A tyrosine, set directly after two acidic residues, is the most distinctive feature of this mostly helical patch on YpeA, a bacterial acetyltransferase. Around it lies a mix of greasy and polar side chains. Every structure and outcome here is computed, with effects on binding inferred from models of the complex rather than measured.

The target sequence: MAPDSDIGIRAATIDDLAAIFHLGEKVFTSQEVSNLYRTWDEYEVTALFNSEPEHLVVAEAKGRVVGFAMGTTIEKARSAWNYGHLLWLGIDPDFARQGIGGRLFERFREVMESGGVRMLLVDTQADNHAAIDFFRRRGFENPTDHVYMTLNLRKDEA

The starting design, a 66-residue helical minibinder: SFEESLERLKRILGEEYPEILLNIIEREARAGRLTERSRAILEELASDLTPEQREQYERIKAIAQQ

The predicted pose of the binder on its target:
Amino acid sequence: MAPDSDIGIRAATIDDLAAIFHLGEKVFTSQEVSNLYRTWDEYEVTALFNSEPEHLVVAEAKGRVVGFAMGTTIEKARSAWNYGHLLWLGIDPDFARQGIGGRLFERFREVMESGGVRMLLVDTQADNHAAIDFFRRRGFENPTDHVYMTLNLRKDEA
Amino acid sequence: SFEESLERLKRILGEEYPEILLNIIEREARAGRLTERSRAILEELASDLTPEQREQYERIKAIAQQ
């Protein structure tokens, strides 16, 4: 079994932000395909940490951040429920397949529930079957497809 | 390194760096979770604060002494 005692899951502190930025660059910007729906944005991560610090959770191994989960709460004007949205779940590839993603998600879920969140939302690319399976095993259901389209207004510019 | 991390945060946050960092650090102090690195950031900020930020800085110090 993976040595769970070597990896700790905890709330992030300001000390973790730089490491989180580095990891996010490594994990979320390595793909060649443009993703206009959600782009890794360190300013947005810091701003959310400033407003909702409890919703940023890290995995630490030997003093190093090796994963994180981050999200936000959403209040809907016509709903009595508070929704939580898991925006980022990133694992250092060198620590993949050690159960860290599941542990990060469970801590994120617990924090959201303790804050009164009644429903969690997640989004991923429709062809990301590994992520879809990961979240389905953890109770997410009722996937809904969305279509995002672009119009390049500068298409003829050289 | 710690200094490289601070420079990265300054670049990312720009003019909002003192405001955002002070807010985060105050929250950590009120929760009793002020770290050694957070104290270092706080002292690095001390020389360039507006009067309002100076008041916030002094509140954080007072909380940390409790």
């Amino acid at each position: 079994m993976a040595p769970d005692s070597d990896i700790g899951i905890r709330a992030a502190t300001i000390d973790d932000l730089a490491a989180i930025f580095h990891l996010g660059e490594k994990v979320f910007t390595s793909q060649e395909v443009s993703n206009l729906y959600r782009t890794w944005d360190e300013y947005e991560v810091t701003a959310l940490f400033n407003s909702e610090p409890e919703h940023l959770v890290v995995a630490e191994a030997k003093g190093r951040v090796v994963g994180f989960a981050m999200g936000t709460t959403i209040e809907k004007a016509r709903s009595a429920w508070n929704y939580g949205h898991l925006l980022w779940l990133g694992i250092d590839p060198d620590f993949a397949r050690q159960g860290i993603g599941g542990r990060l998600f469970e801590r994120f879920r617990e924090v959201m529930e303790s804050g009164g969140v009644r429903m969690l939302l997640v989004d991923t690319q429709a062809d990301n079957h590994a992520a879809i399976d990961f979240f389905r095993r953890r109770g997410f259901e009722n996937p809904t497809d969305h279509v995002y389209m672009t119009l390049n207004l500068r298409k003829d510019e050289a | 390194s710690f200094e490289e991390s601070l420079e990265r945060l300054k670049r990312i946050l720009g003019e909002e760096y003192p405001e955002i960092l002070l807010n985060i650090i105050e929250r950590e102090a009120r929760a009793g979770r002020l770290t050694e690195r957070s104290r270092a950031i706080l002292e690095e900020l001390a020389s360039d604060l507006t009067p309002e930020q100076r008041e916030q800085y002094e509140r954080i110090k007072a909380i940390a002494q409790q």

Each round mutates the best design so far, called the reference, and is compared with it. The first reference is the starting design, which the model cannot place reliably on the target.

## Round 1: L9Q and R27Q

With L9Q in the binder's first helix and R27Q in its second, predicted affinity falls. Neither design docks convincingly, so no contacts can explain the drop. Both mutations are discarded.

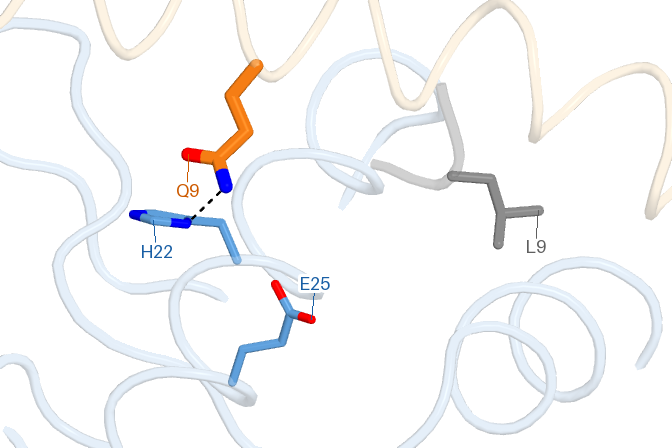
L9Q near target His22 and Glu25, with the old binder overlaid on the new pose, the old side chain gray, the new one orange and target residues blue. Only one of the repeated predictions is pictured each time, with dashes for its possible hydrogen bonds; a bond that most other predictions lack is treated as absent in the text.

## Round 2: L13F, E28I and S38Y

L13F, E28I and S38Y, one in each helix, give a design predicted to bind more weakly. The bulkier or greasier side chains leave the placement uncertain, and the starting design stays the reference.

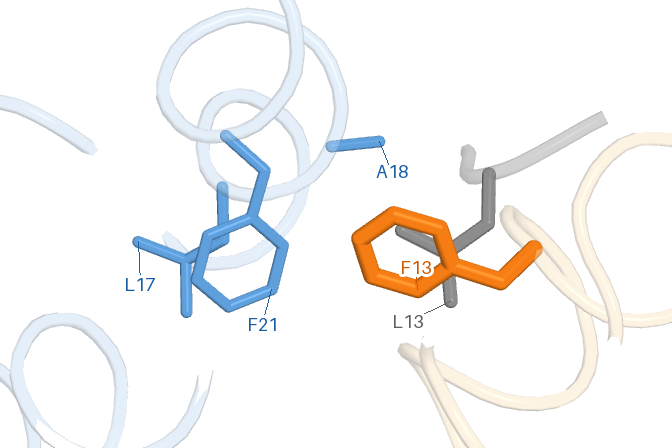
L13F near target Leu17, Ala18 and Phe21, with the old binder overlaid on the new pose.

## Round 3: R8K, L21F and I24M

R8K, L21F and I24M raise predicted affinity sharply, and a well-defined complex appears. From the first helix, Lys8 forms a salt bridge with target Glu42. From the second, Met24 nestles against target Ile14, Phe49 and Asn50, while the binder's Phe21 grazes target Ile14, Leu17 and Thr46.

A flexible methionine and an aromatic ring plausibly suit this largely hydrophobic surface, though no single mutation can take the credit. All three enter the new reference.

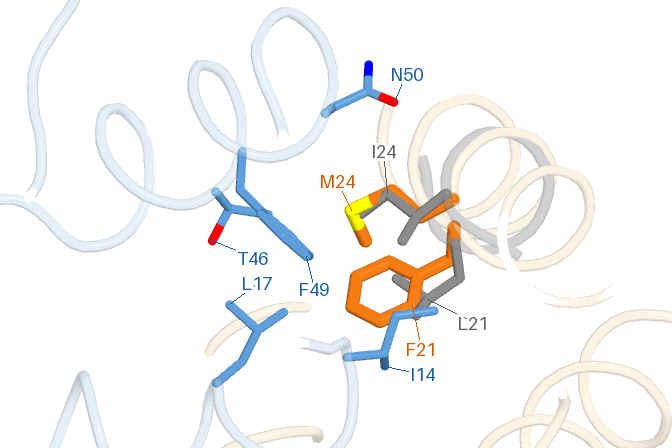
I24M and L21F with target Ile14, Leu17, Thr46, Phe49 and Asn50.

## Round 4: E16G, E28A and T35Y

After E16G, E28A and T35Y, the binder is predicted to bind far more weakly. Each replaces a hydrogen-bonding residue: Glu16 bonds to target Tyr43, Glu28 to the backbone of target Ile14, and the loop residue Thr35 to target Asp15. Giving up these anchors may be why the pose becomes unreliable. The reference stands.

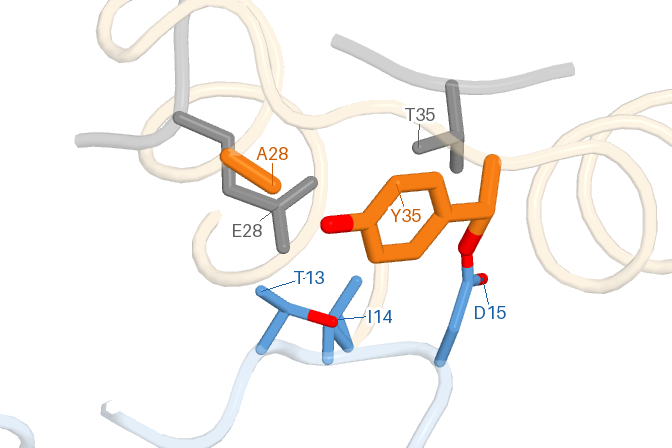
T35Y and E28A beside target Thr13, Ile14 and Asp15.

## Round 5: I20D and M24I

Predicted affinity plunges with I20D and M24I, both in the second helix. In the reference, Ile20 rests against target Asn50, next to Met24's contacts with target Ile14, Phe49 and Asn50. The variant has no dependable pose, perhaps because a charge and a shorter side chain together spoil this packing. Neither is kept.

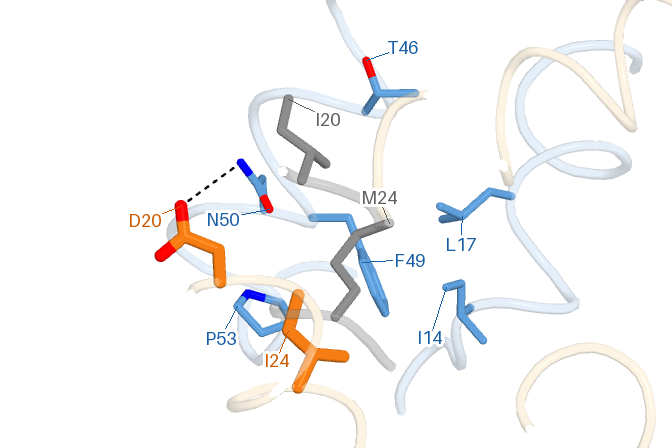
M24I and I20D with target Ile14, Thr46, Phe49 and Asn50.

## Round 6: S5Y

S5Y, in the first helix, lowers predicted affinity steeply and is set aside. The small Ser5 sits against target Ala18, whereas the tyrosine variant cannot be placed with confidence. The ring may be hard to accommodate in this version of the interface.

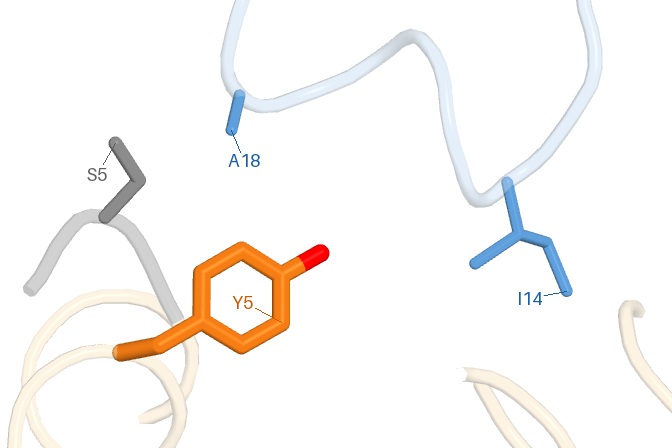
S5Y near target Ile14 and Ala18, with the variant overlaid on the earlier pose.

## Round 7: L9V, I20V and M24K

The combination of L9V, I20V and M24K is predicted to bind much more weakly, and it docks differently. Binder position 9 moves from target Phe21 to Leu17, and position 20 from target Asn50 to Phe21, His22 and Glu25. Lys24 abandons methionine's hydrophobic patch for a salt bridge with target Glu42, which seems a poor trade. The reference is unchanged.

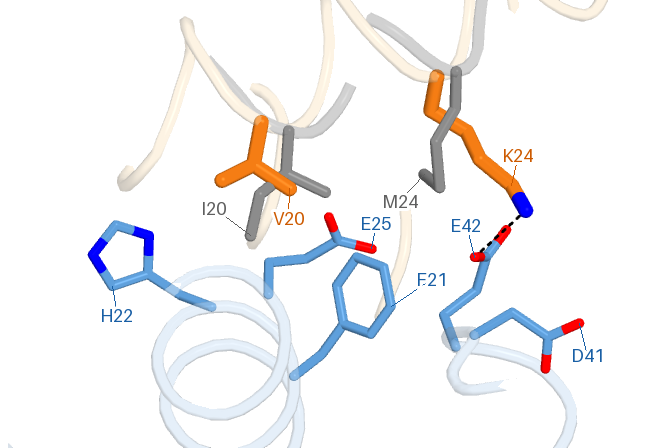
M24K and I20V with target Phe21, His22, Glu25, Asp41 and Glu42, the old binder overlaid on the new pose.

## Round 8: E28A

E28A alone brings a large fall in predicted affinity. Glu28 both lies against target Ile14 and hydrogen-bonds to its backbone. Alanine is short and cannot make that bond, and the pose becomes uncertain. This mutation could by itself account for round 4, so Glu28 stays.

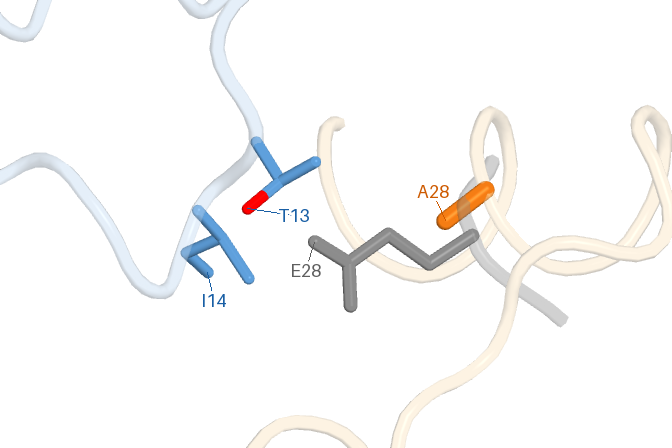
E28A beside target Thr13 and Ile14.

## Round 9: F2D

With F2D, near the start of the first helix, the design is predicted to bind far more weakly. The binder's Phe2 covers target Ala18, a nonpolar contact ill suited to a small, charged aspartate. No reliable complex emerges, and the phenylalanine is retained.

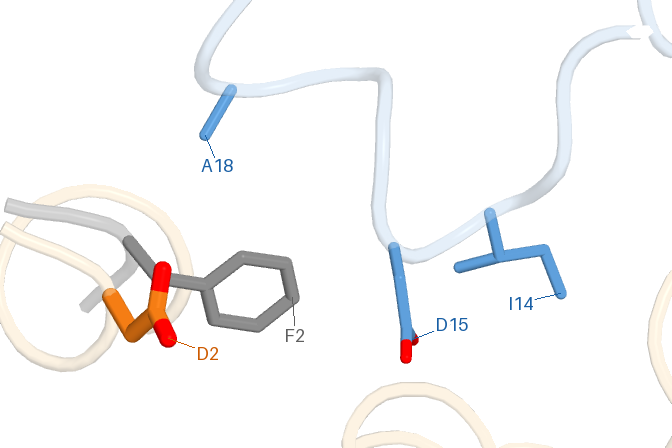
F2D near target Ile14, Asp15 and Ala18, with the variant overlaid on the earlier pose.

## Round 10: M24I

On its own, M24I lowers predicted affinity and is rejected. Ile24 still meets target Ile14, Phe49 and Asn50, and the binder's Phe21 even settles closer to target Ile14, so the contacts do not explain the loss. Methionine's unbranched chain may simply fit better. The milder drop than in round 5 suggests that I20D added to the damage there.

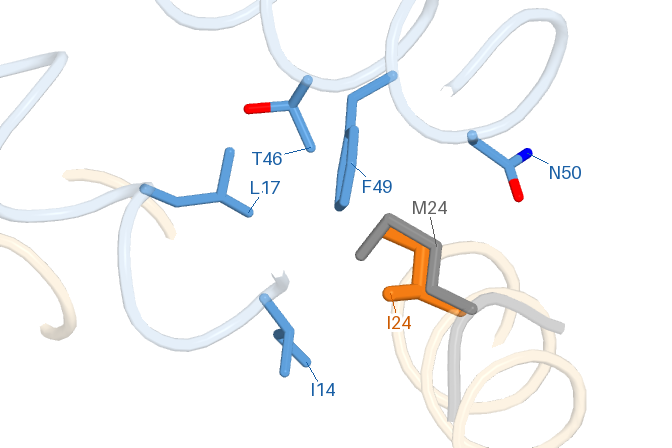
M24I with target Ile14, Leu17, Thr46, Phe49 and Asn50.

## Round 11: E16L and F21Y

E16L with F21Y is predicted to bind more weakly. Leu16 gives up glutamate's hydrogen bond to target Tyr43 and only brushes Thr46, while binder Tyr21 leans on target Ile14.

The pose shifts as well. Binder Phe2 and Ser5 reach target His22, and Ser5 swaps target Ala18 for Phe21, but Lys8 loses its salt bridge to target Glu42 and Leu13 leaves target Tyr43. The losses apparently outweigh the gains, and the reference holds.

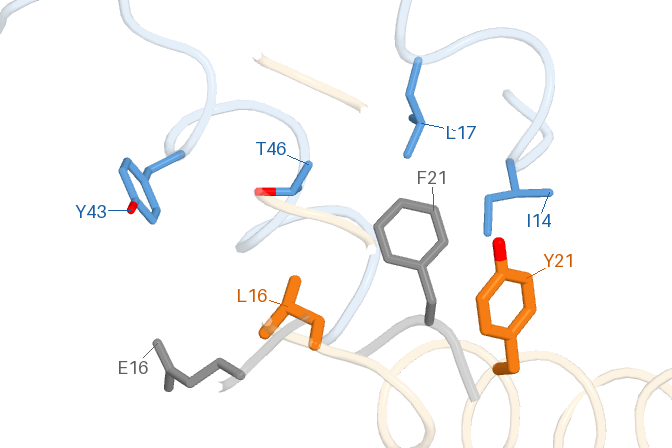
F21Y and E16L with target Ile14, Leu17, Tyr43 and Thr46.

## Round 12: F21S, N23H and I25F

Predicted affinity drops heavily under F21S, N23H and I25F, all in the second helix. They remove the binder's lightly engaged Phe21 ring, replace Asn23, which hydrogen-bonds to target Asn50, and enlarge Ile25 where it meets target Ile14. Any of these could unsettle the pose, which is now doubtful. None carries forward.

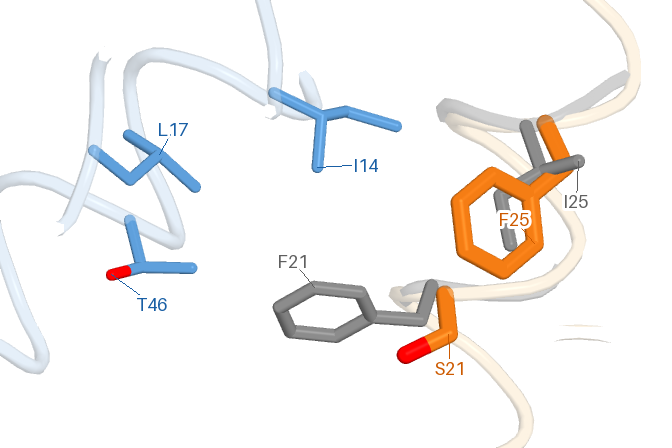
F21S and I25F near target Ile14, Leu17 and Thr46, with the variant overlaid on the earlier pose.

## Round 13: I20V, R37Q and S38D

I20V, R37Q and S38D yield a binder predicted to bind much more weakly, with no clear docking position. Valine shortens the side chain facing target Asn50. In the third helix, Arg37 lies against target Asp15 and Ser38 skims target Ile14 and Asp15, so removing a positive charge and adding a negative one may cause repulsion. The set is dropped.

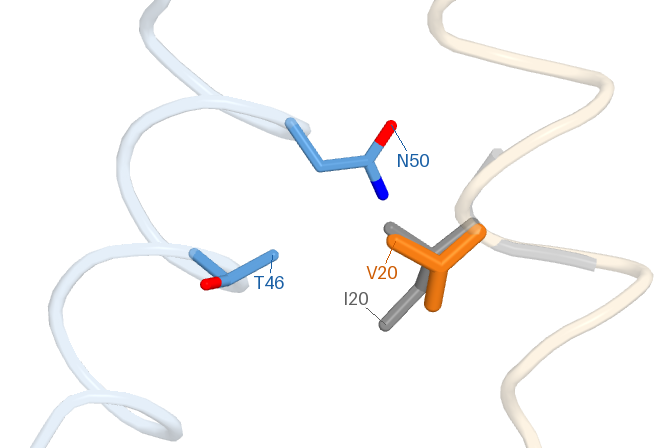
I20V near target Thr46 and Asn50, with the variant overlaid on the earlier pose.

## Round 14: E28I

E28I cuts predicted affinity sharply and is not adopted. Isoleucine might seem a natural partner for target Ile14, yet the model can no longer place the binder securely. Like alanine, it cannot make Glu28's hydrogen bond to the target backbone, which points to that bond as the important feature.

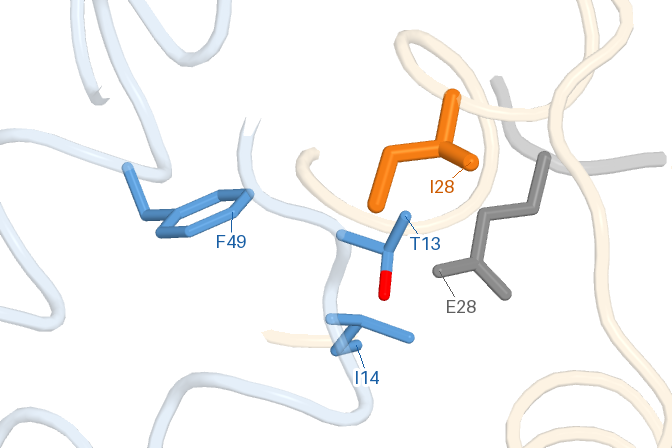
E28I with target Thr13, Ile14 and Phe49.

## Round 15: F2R

With F2R, predicted affinity falls a long way. Phe2's contact with target Ala18 gives way to an uncertain pose, even with acidic target residues nearby. Both charges have now fared badly here, suggesting a need for hydrophobic bulk. Phe2 remains.

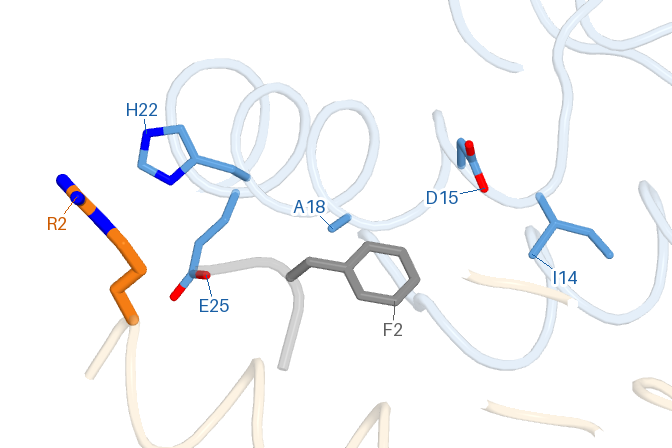
F2R near target Ile14, Asp15, Ala18, His22 and Glu25, with the variant overlaid on the earlier pose.

## Round 16: S5Y and I12K

S5Y together with I12K is predicted to bind more tightly. Where Ser5 met only target Ala18, Tyr5 spans target Leu17, Ala18, Phe21 and Glu42 and hydrogen-bonds to Thr46. Lys12 keeps isoleucine's contact with target Tyr43 and adds a salt bridge to Asp41.

Elsewhere, binder Lys8 switches from target Glu42 to Glu25, Ser1 forms a backbone hydrogen bond with target His22, and Phe2 reaches target Ile14. Leu9 leaves target Phe21, and Glu16 loses its bond to target Tyr43.

S5Y alone was very costly, so Lys12 may help seat the helix in a way that accommodates the ring. I12K is not tested separately, and the pair enters the reference together.

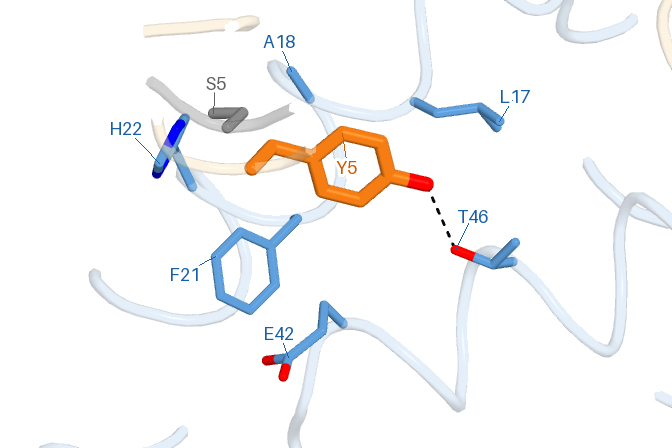
S5Y with target Leu17, Ala18, Phe21, His22, Glu42 and Thr46.

## Round 17: L9I

Predicted affinity rises with L9I, which is kept. Like Leu9, Ile9 sits against target Glu42 and Thr46, and the binder's Phe21 now also presses on Thr46. The altered branching may let the two side chains fit more snugly around that threonine.

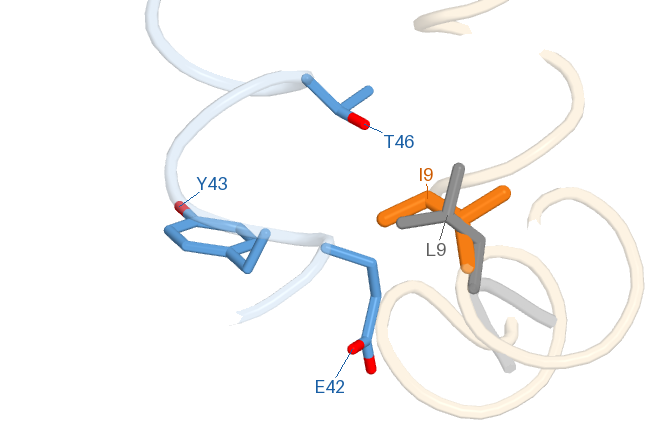
L9I with target Glu42, Tyr43 and Thr46.

## The resulting design

The best design overall carries S5Y, R8K, L9I, I12K, L21F and I24M. It has a confidently modelled interface and is predicted to bind far more tightly than the start.

Its sequence: SFEEYLEKIKRKLGEEYPEIFLNMIEREARAGRLTERSRAILEELASDLTPEQREQYERIKAIAQQ

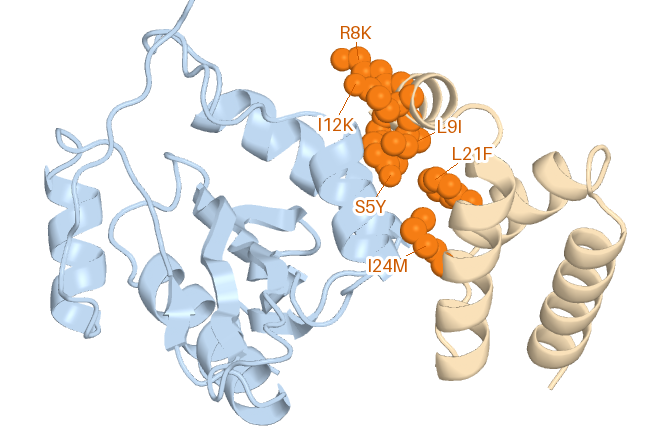
The final complex, with the target pale blue, the binder pale orange and side chains that differ from the start as orange spheres.

## What YpeA wants from a binder

The predictions favor hydrophobic coverage of the middle of the site. Binder Phe2 covers target Ile14 and Ala18, Met24 and Ile25 also meet target Ile14, and Ile20 and Met24 lie against target Asn50. Binder Ile9 and Phe21 share target Thr46. Tyrosine at binder position 5 extends this coverage to target Leu17 and Phe21, but is favored only alongside Lys12.

Around that core, the models favor positive charges facing the target's acids: Lys8 at Glu25, Lys12 at Asp41 and Glu42, and Arg37 at Asp15. Hydrogen bonds complete the rim, from binder Glu28 to the backbone of target Ile14, Arg27 to the backbone of target Phe49 and Asn50, and Thr35 to target Asp15.

The clearest things to avoid, by these predictions, are a charge at binder position 2, a nonpolar replacement for Glu28, and isoleucine in place of Met24. Charges at binder positions 20 and 24, or an acid facing target Asp15, also look unfavorable, though they appear only in combination with other mutations.